Student: The target is a bacterial HEPN domain-containing protein: MNKKVEPSVAEEWLKIARKDWQRIGRNLRAHDLEAGAFFLQQSLEKYLKAFLLSQEWKLRKIHELDALLDEALRHDPALEVFRDLCERVSGYYFAERYPPLGAFDLDPEDLREDLKAARSFVKTMFPDEKLGRS

The starting nanobody, numbered sequentially like the target, is: QVQLVESGGGLVQAGGSLRLSCAASGSTSGISAMGWYRQAPGKQRELVAAIHRDGDLLYGDFVKGRFTISRGNAKNTVYLQMNSLSVEDTAVYYCAALTLVAPIRYKTYWGQGTQVTVSS

Structure prediction before any mutation:
């Protein structure tokens, strides 16, 4: 049988996650640390949704990474090692969406470490995923 | 189907070292990653280390540089060198192989597990 398989919903979400991943590097090169952090949150949210949808999860309107992680643990308990990352990166969404009032201080070193952990997180969900250097 | 056979577990004193081995056989061409997980009584199975086809490495946070995963010359065998062991490392260690079975979907094959017991 040589039938072509249409892209699944999971594959469409994966494509969007990759676009947001590329936006991280572009914004960091432009010295926009806050935008880079925001797209890190956006990319991981979509990678998590792609992972869940690949496991036949029904799409829900969940934006918090730790809540999506809770759902993902039902399929791969080893993802628990990424809980601290998910909690920190969730904060990046709010920093960009709400004008800075001093509630969120972004340290470039913390973002670099989060990006390294995020690469590992994505590779755990999708072992063959190619992620460029930031 | 992938079959995984672990070896190298046992009893060791705290501060000591062990080397675990895992050999994969069967339909191994589709393996995207191999690695080690562990499960202590009453706890969830957790990642220890993984090595991806492209050579990228991943370690659980608790490893803290004490363990090293490597791949044998034949590339169907992985090793876990475990140094500076403590009582908290006592668990059954499972070899795992992540195999691509559909676009972006993976299936994990598991070994039978090997017991590692660290005495104080």
């Amino acid at each position: 049988m040589n039938k072509k398989v249409e892209p699944s919903v999971a594959e469409e979400w994966l494509k969007i996650a990759r676009k947001d991943w590329q936006r991280i590097g572009r914004n960091l090169r432009a010295h926009d640390l806050e935008a880079g952090a925001f797209f890190l949150q956006q990319s991981l949210e979509k990678y998590l949704k792609a992972f869940l949808l690949s496991q036949e999860w029904k799409l829900r309107k969940i934006h918090e990474l730790d809540a999506l992680l809770d759902e993902a643990l039902r399929h791969d308990p080893a993802l628990e090692v990424f809980r601290d990352l998910c909690e920190r990166v969730s904060g990046y969404y709010f920093a960009e969406r709400y004008p800075p009032l001093g509630a969120f201080d972004l340290d470039p070193e913390d973002l670099r470490e989060d990006l390294k952990a995020a690469r590992s997180f994505v590779k755990t969900m999708f072992p063959d995923e190619k992620l460029g250097r930031s | 189907q992938v079959q995984l056979v672990e070896s190298g577990g046992g009893l060791v004193q705290a501060g000591g070292s062990l080397r675990l081995s895992c050999a994969a056989s069967g339909s191994t061409s589709g393996i995207s990653a191999m690695g080690w997980y562990r499960q202590a009584p009453g706890k969830q199975r957790e990642l220890v280390a993984a090595i991806h086809r492209d050579g990228d490495l991943l370690y659980g946070d608790f490893v803290k540089g004490r363990f090293t995963i490597s791949r044998g010359n034949a590339k169907n065998t992985v090793y876990l060198q475990m140094n500076s062991l403590s009582v908290e490392d006592t668990a059954v260690y499972y070899c795992a192989a992540l195999t691509l079975v559909a676009p972006i979907r993976y299936k994990t094959y598991w070994g039978q597990g090997t017991q590692v017991t660290v005495s104080s």

Where do they meet?

Tutor: The site combines target helices, including L14, A78 and K123, with loop residues such as F126, P127 and D128. All structures and binding outcomes here are computed, not measured.

Student: Binder Y106, in CDR3, rests against target F126, P127 and D128 and hydrogen-bonds to D128. What is Y106H predicted to do to engagement?

Tutor: It probably weakens it, so the start remains our template, the best design so far. The mutant has no reliable pose; perhaps a smaller, more polar ring covers this loop poorly.

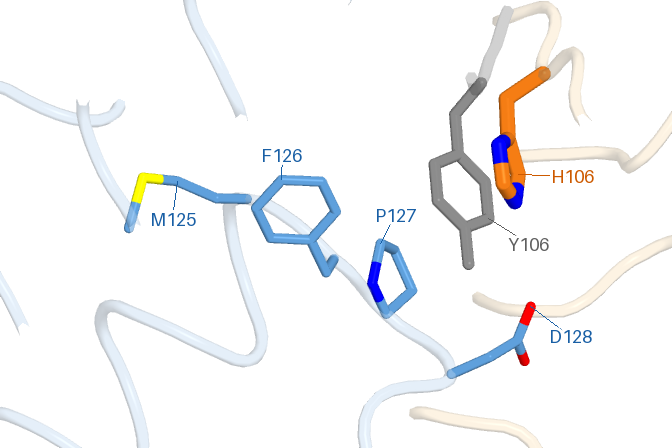
Y106H overlaid on the template's pose near target F126, P127 and D128, with the old side chain gray, the new orange and target residues blue. These views use one predicted model apiece and draw its polar contacts as dashes; only those that persist from model to model count as bonds in the text.

Student: Binder I104, in CDR3, contacts target A10, E11, L14, S54 and F126. Is the predicted binding of I104M weaker than the template's, or stronger?

Tutor: Much weaker, most likely. Its placement is uncertain, but this largely nonpolar patch may prefer compact, branched isoleucine to flexible methionine.

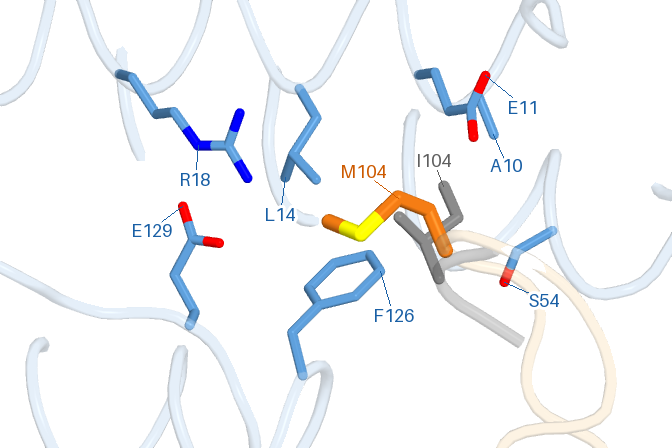
I104M with target A10, E11, L14, S54 and F126.

Student: Classify Y106L, which replaces the binder's ring on the target's F126 to D128 loop: is modelled binding increased, decreased or unchanged?

Tutor: Sharply decreased, by prediction, with no dependable pose. Hydrophobicity alone seems insufficient here.

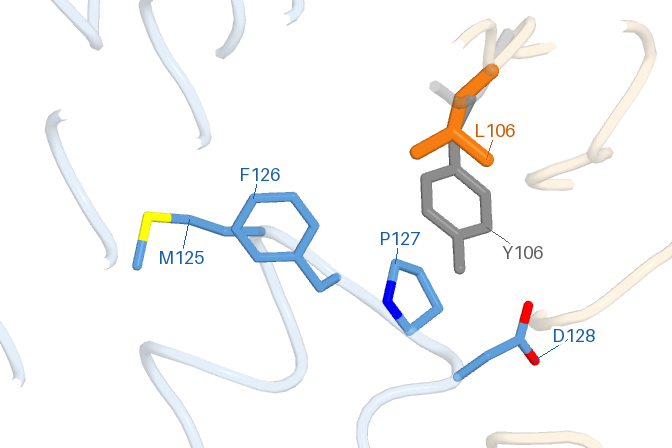
Y106L overlaid on the template's pose near target F126, P127 and D128.

Student: Binder R105, in CDR3, only grazes target S54. Give me a call on R105T: keep, cut or indifferent?

Tutor: Keep; predicted binding improves greatly, and this becomes the template. Threonine just brushes target S54 and Q55, but the binder's Y106 backbone gains a hydrogen bond to Q55. A short, branched side chain may help CDR3 settle into place.

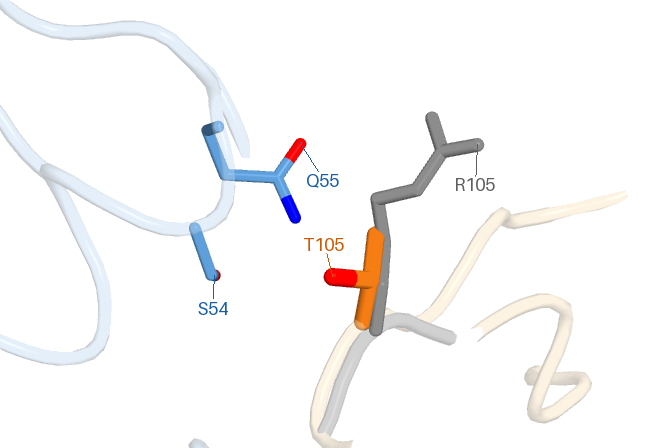
R105T beside target S54 and Q55.

Student: Binder I104 now sits against target A10, E11, L14 and F126. Predict the consequence of I104L.

Tutor: Probably weaker engagement. Leucine touches the same residues, but the backbone bond to target Q55 disappears. Isoleucine's branch next to the backbone, which leucine and methionine both lack, may support the loop's shape.

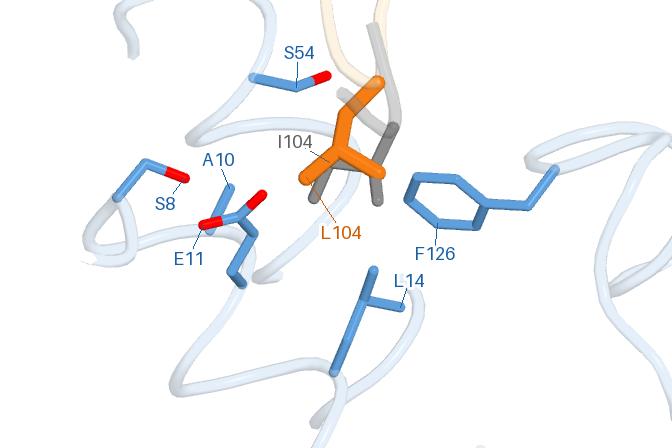
I104L with target A10, E11, L14 and F126.

Student: Binder L58, in CDR2, leans on target V81 and F82. Is L58F expected to weaken binding or strengthen it?

Tutor: Weaken it, most likely. Phenylalanine meets target F82 and S120 but leaves V81, and binder framework residue L47 loses target A78. The extra bulk may shift this edge of the interface.

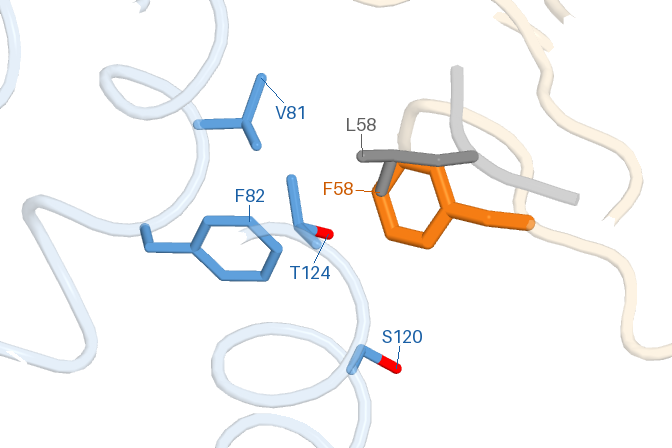
L58F with target V81, F82 and S120.

Student: Binder Y106 now holds target Q55 as well as the F126 to D128 loop. How would you classify Y106V?

Tutor: Expected binding is greatly decreased, and no convincing pose emerges. Valine is presumably too short to cover the loop.

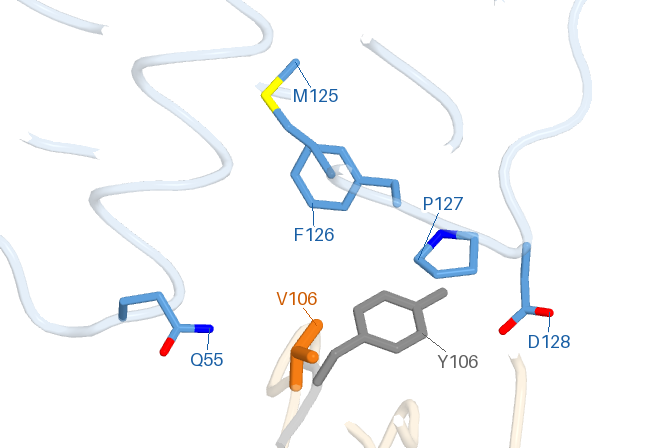
Y106V overlaid on the template's pose near target Q55, F126, P127 and D128.

Student: Binder S32, in CDR1, touches target P127 and hydrogen-bonds to D128. Your call on S32N?

Tutor: Cut; computed binding worsens severely. Without a trustworthy pose, I can only suggest that asparagine crowds a space suited to serine.

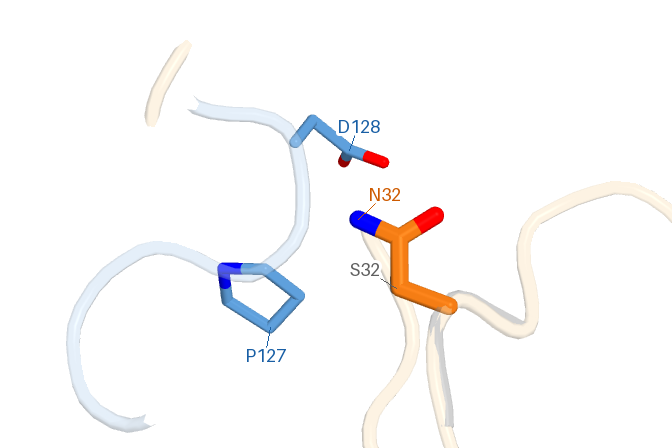
S32N overlaid on the template's pose near target P127 and D128.

Student: Binder L98, in CDR3, lies against target P127. What do you predict for L98K?

Tutor: Probably stronger engagement, so it joins R105T in the template. Lysine keeps the contact with target P127, adding a salt bridge to D76 and a hydrogen bond to the T124 backbone. Its carbon chain seems to stand in for leucine while its amine reaches polar partners.

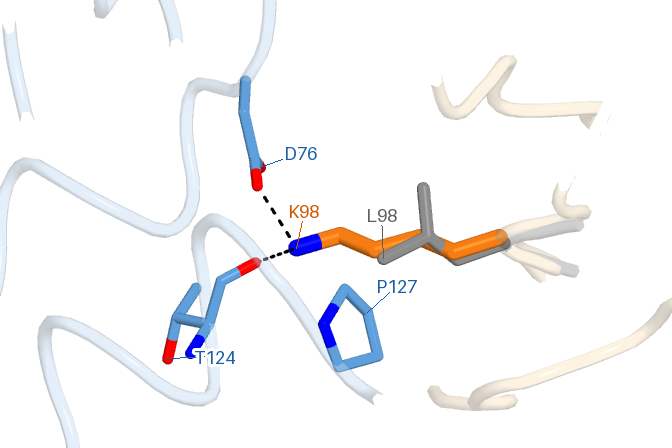
L98K with target D76, T124 and P127.

Student: With binder K98 linking target D76, T124 and P127, would K98H make predicted binding weaker or stronger?

Tutor: Far weaker, most likely, and the mutant cannot be placed reliably. Histidine is shorter and mostly uncharged, so it probably cannot reproduce those links.

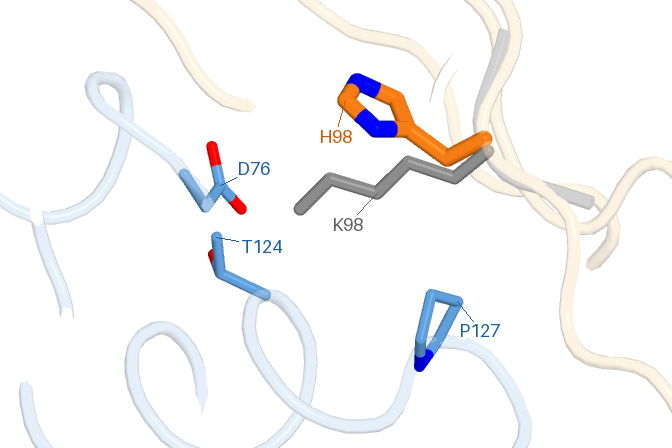
K98H overlaid on the template's pose near target D76, T124 and P127.

Student: Binder T108, in CDR3, has no consistent contact with the target. Classify T108A.

Tutor: Essentially unchanged in predicted binding, so the template keeps threonine. Alanine finds no lasting partner either, suggesting this side chain contributes little.

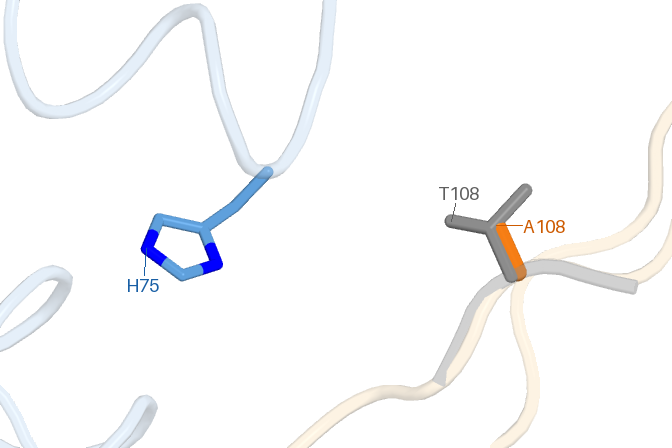
T108A with target H75.

Student: In this template, binder L58 merely skims target T124. Keep, cut or indifferent on L58F here?

Tutor: Indifferent; modelled binding is about flat, and leucine stays. The ring meets target S120 and K123, while binder R53 loses a salt bridge to target D128. Gain and loss may cancel. A substitution's effect can depend on the rest of the template.

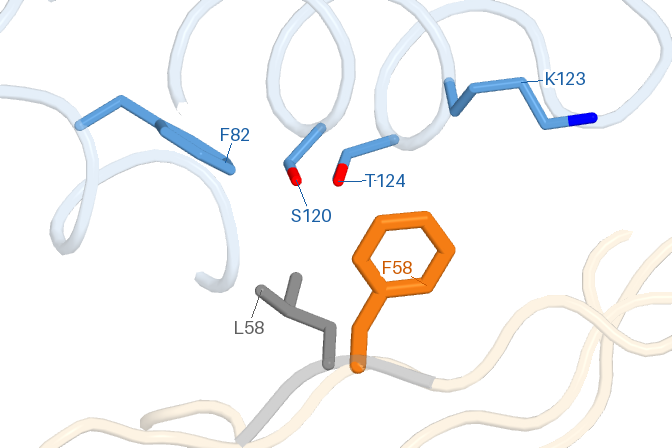
L58F with target F82, S120, K123 and T124.

Student: Binder Y106 still engages target Q55, F126, P127 and D128. Predict the consequence of Y106M.

Tutor: Probably weaker engagement. Methionine retains the backbone bond to target Q55, but its packing shrinks to P127. Binder S32 loses its bond to target D128, and binder K98 its contact with target P127. A flexible chain seems a poor replacement for a flat ring.

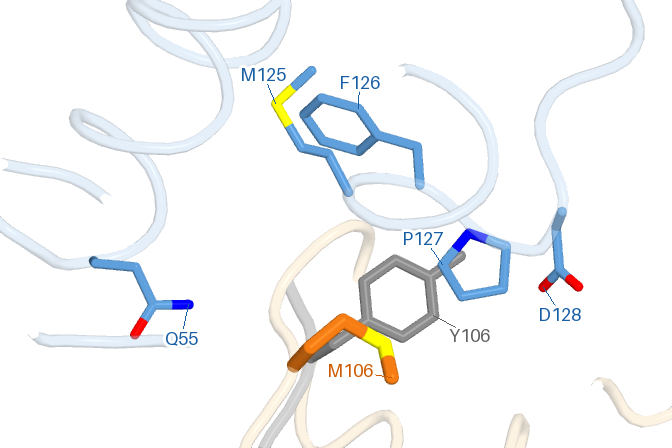
Y106M with target Q55, F126, P127 and D128.

Student: Y106R replaces that same tyrosine on the target loop. Is its computed binding weaker or stronger?

Tutor: Much weaker, most likely. The nanobody adopts a different pose, with arginine forming salt bridges to target D32, E34 and E96 and lying against E34. Those pairings apparently cannot make up for the original fit.

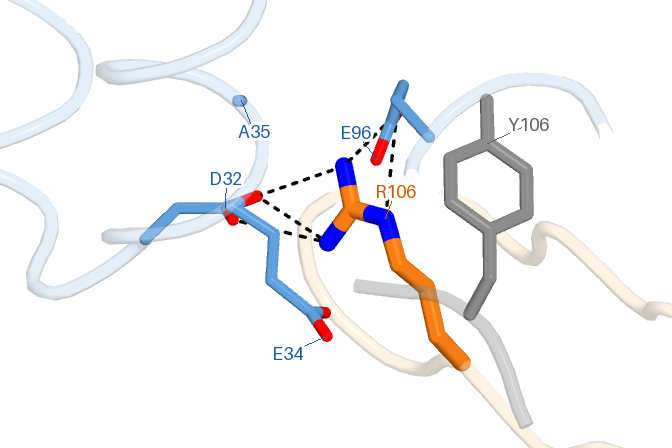
Y106R near target D32, E34 and E96, with the template overlaid on the mutant's pose.

Student: Classify Y106F, which removes the hydroxyl from the binder tyrosine that hydrogen-bonds to target D128.

Tutor: Predicted binding is increased, and the template takes it on. Phenylalanine still covers target F126, P127 and D128 and keeps the backbone bond to Q55, while binder L58 regains target V81. Target D128 loses its hydrogen bonds to this position and its salt bridge to binder R53. Across the substitutions here, the six-membered aromatic ring appears to matter most, though the contacts don't fully explain the gain.

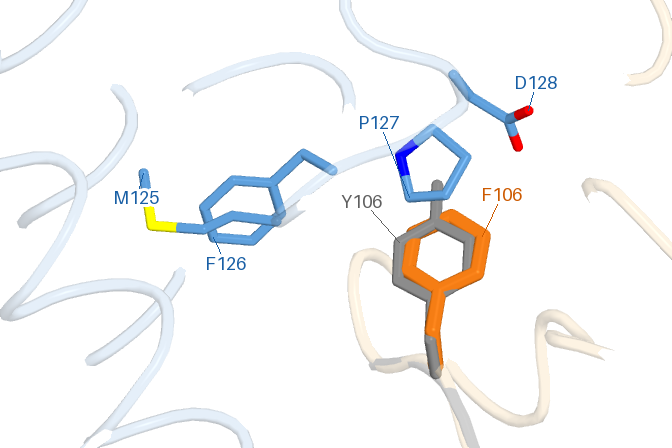
Y106F with target M125, F126, P127 and D128.

Student: Which design is best overall?

Tutor: L98K+R105T+Y106F, predicted to bind far better than the start, with a confidently modelled interface: QVQLVESGGGLVQAGGSLRLSCAASGSTSGISAMGWYRQAPGKQRELVAAIHRDGDLLYGDFVKGRFTISRGNAKNTVYLQMNSLSVEDTAVYYCAAKTLVAPITFKTYWGQGTQVTVSS

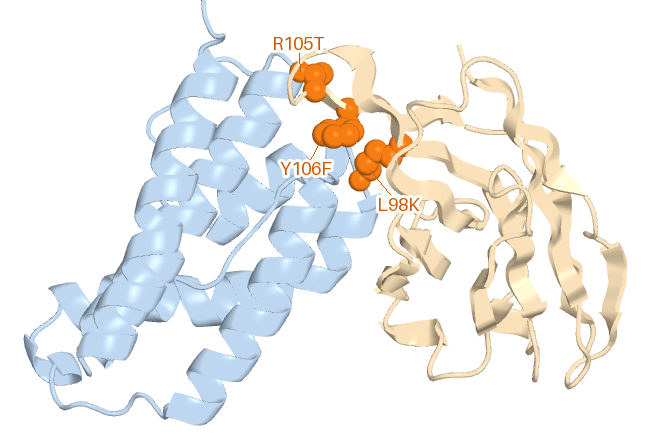
The final complex, with the target pale blue, the binder pale orange and side chains that differ from the start as orange spheres.

Student: What does this target want from a binder?

Tutor: The predictions favor a CDR3 with phenylalanine at 106 over the target's F126 to D128 loop, isoleucine at 104 on the patch around target L14, and lysine at 98 reaching target D76 and T124. At binder position 105 they prefer threonine to arginine, perhaps for loop shape.

Around that core, binder S32 and H52 meet target P127, binder D54 and D56 pair with target K123, and binder Y37, L47 and L58 line the target's D76 to F82 stretch. Of these, only S32 and L58 are probed by substitution.

On the binder, the predictions argue against aliphatic residues, histidine or arginine at 106, methionine or leucine at 104, histidine at 98 and asparagine at 32, and they show no benefit from phenylalanine at 58.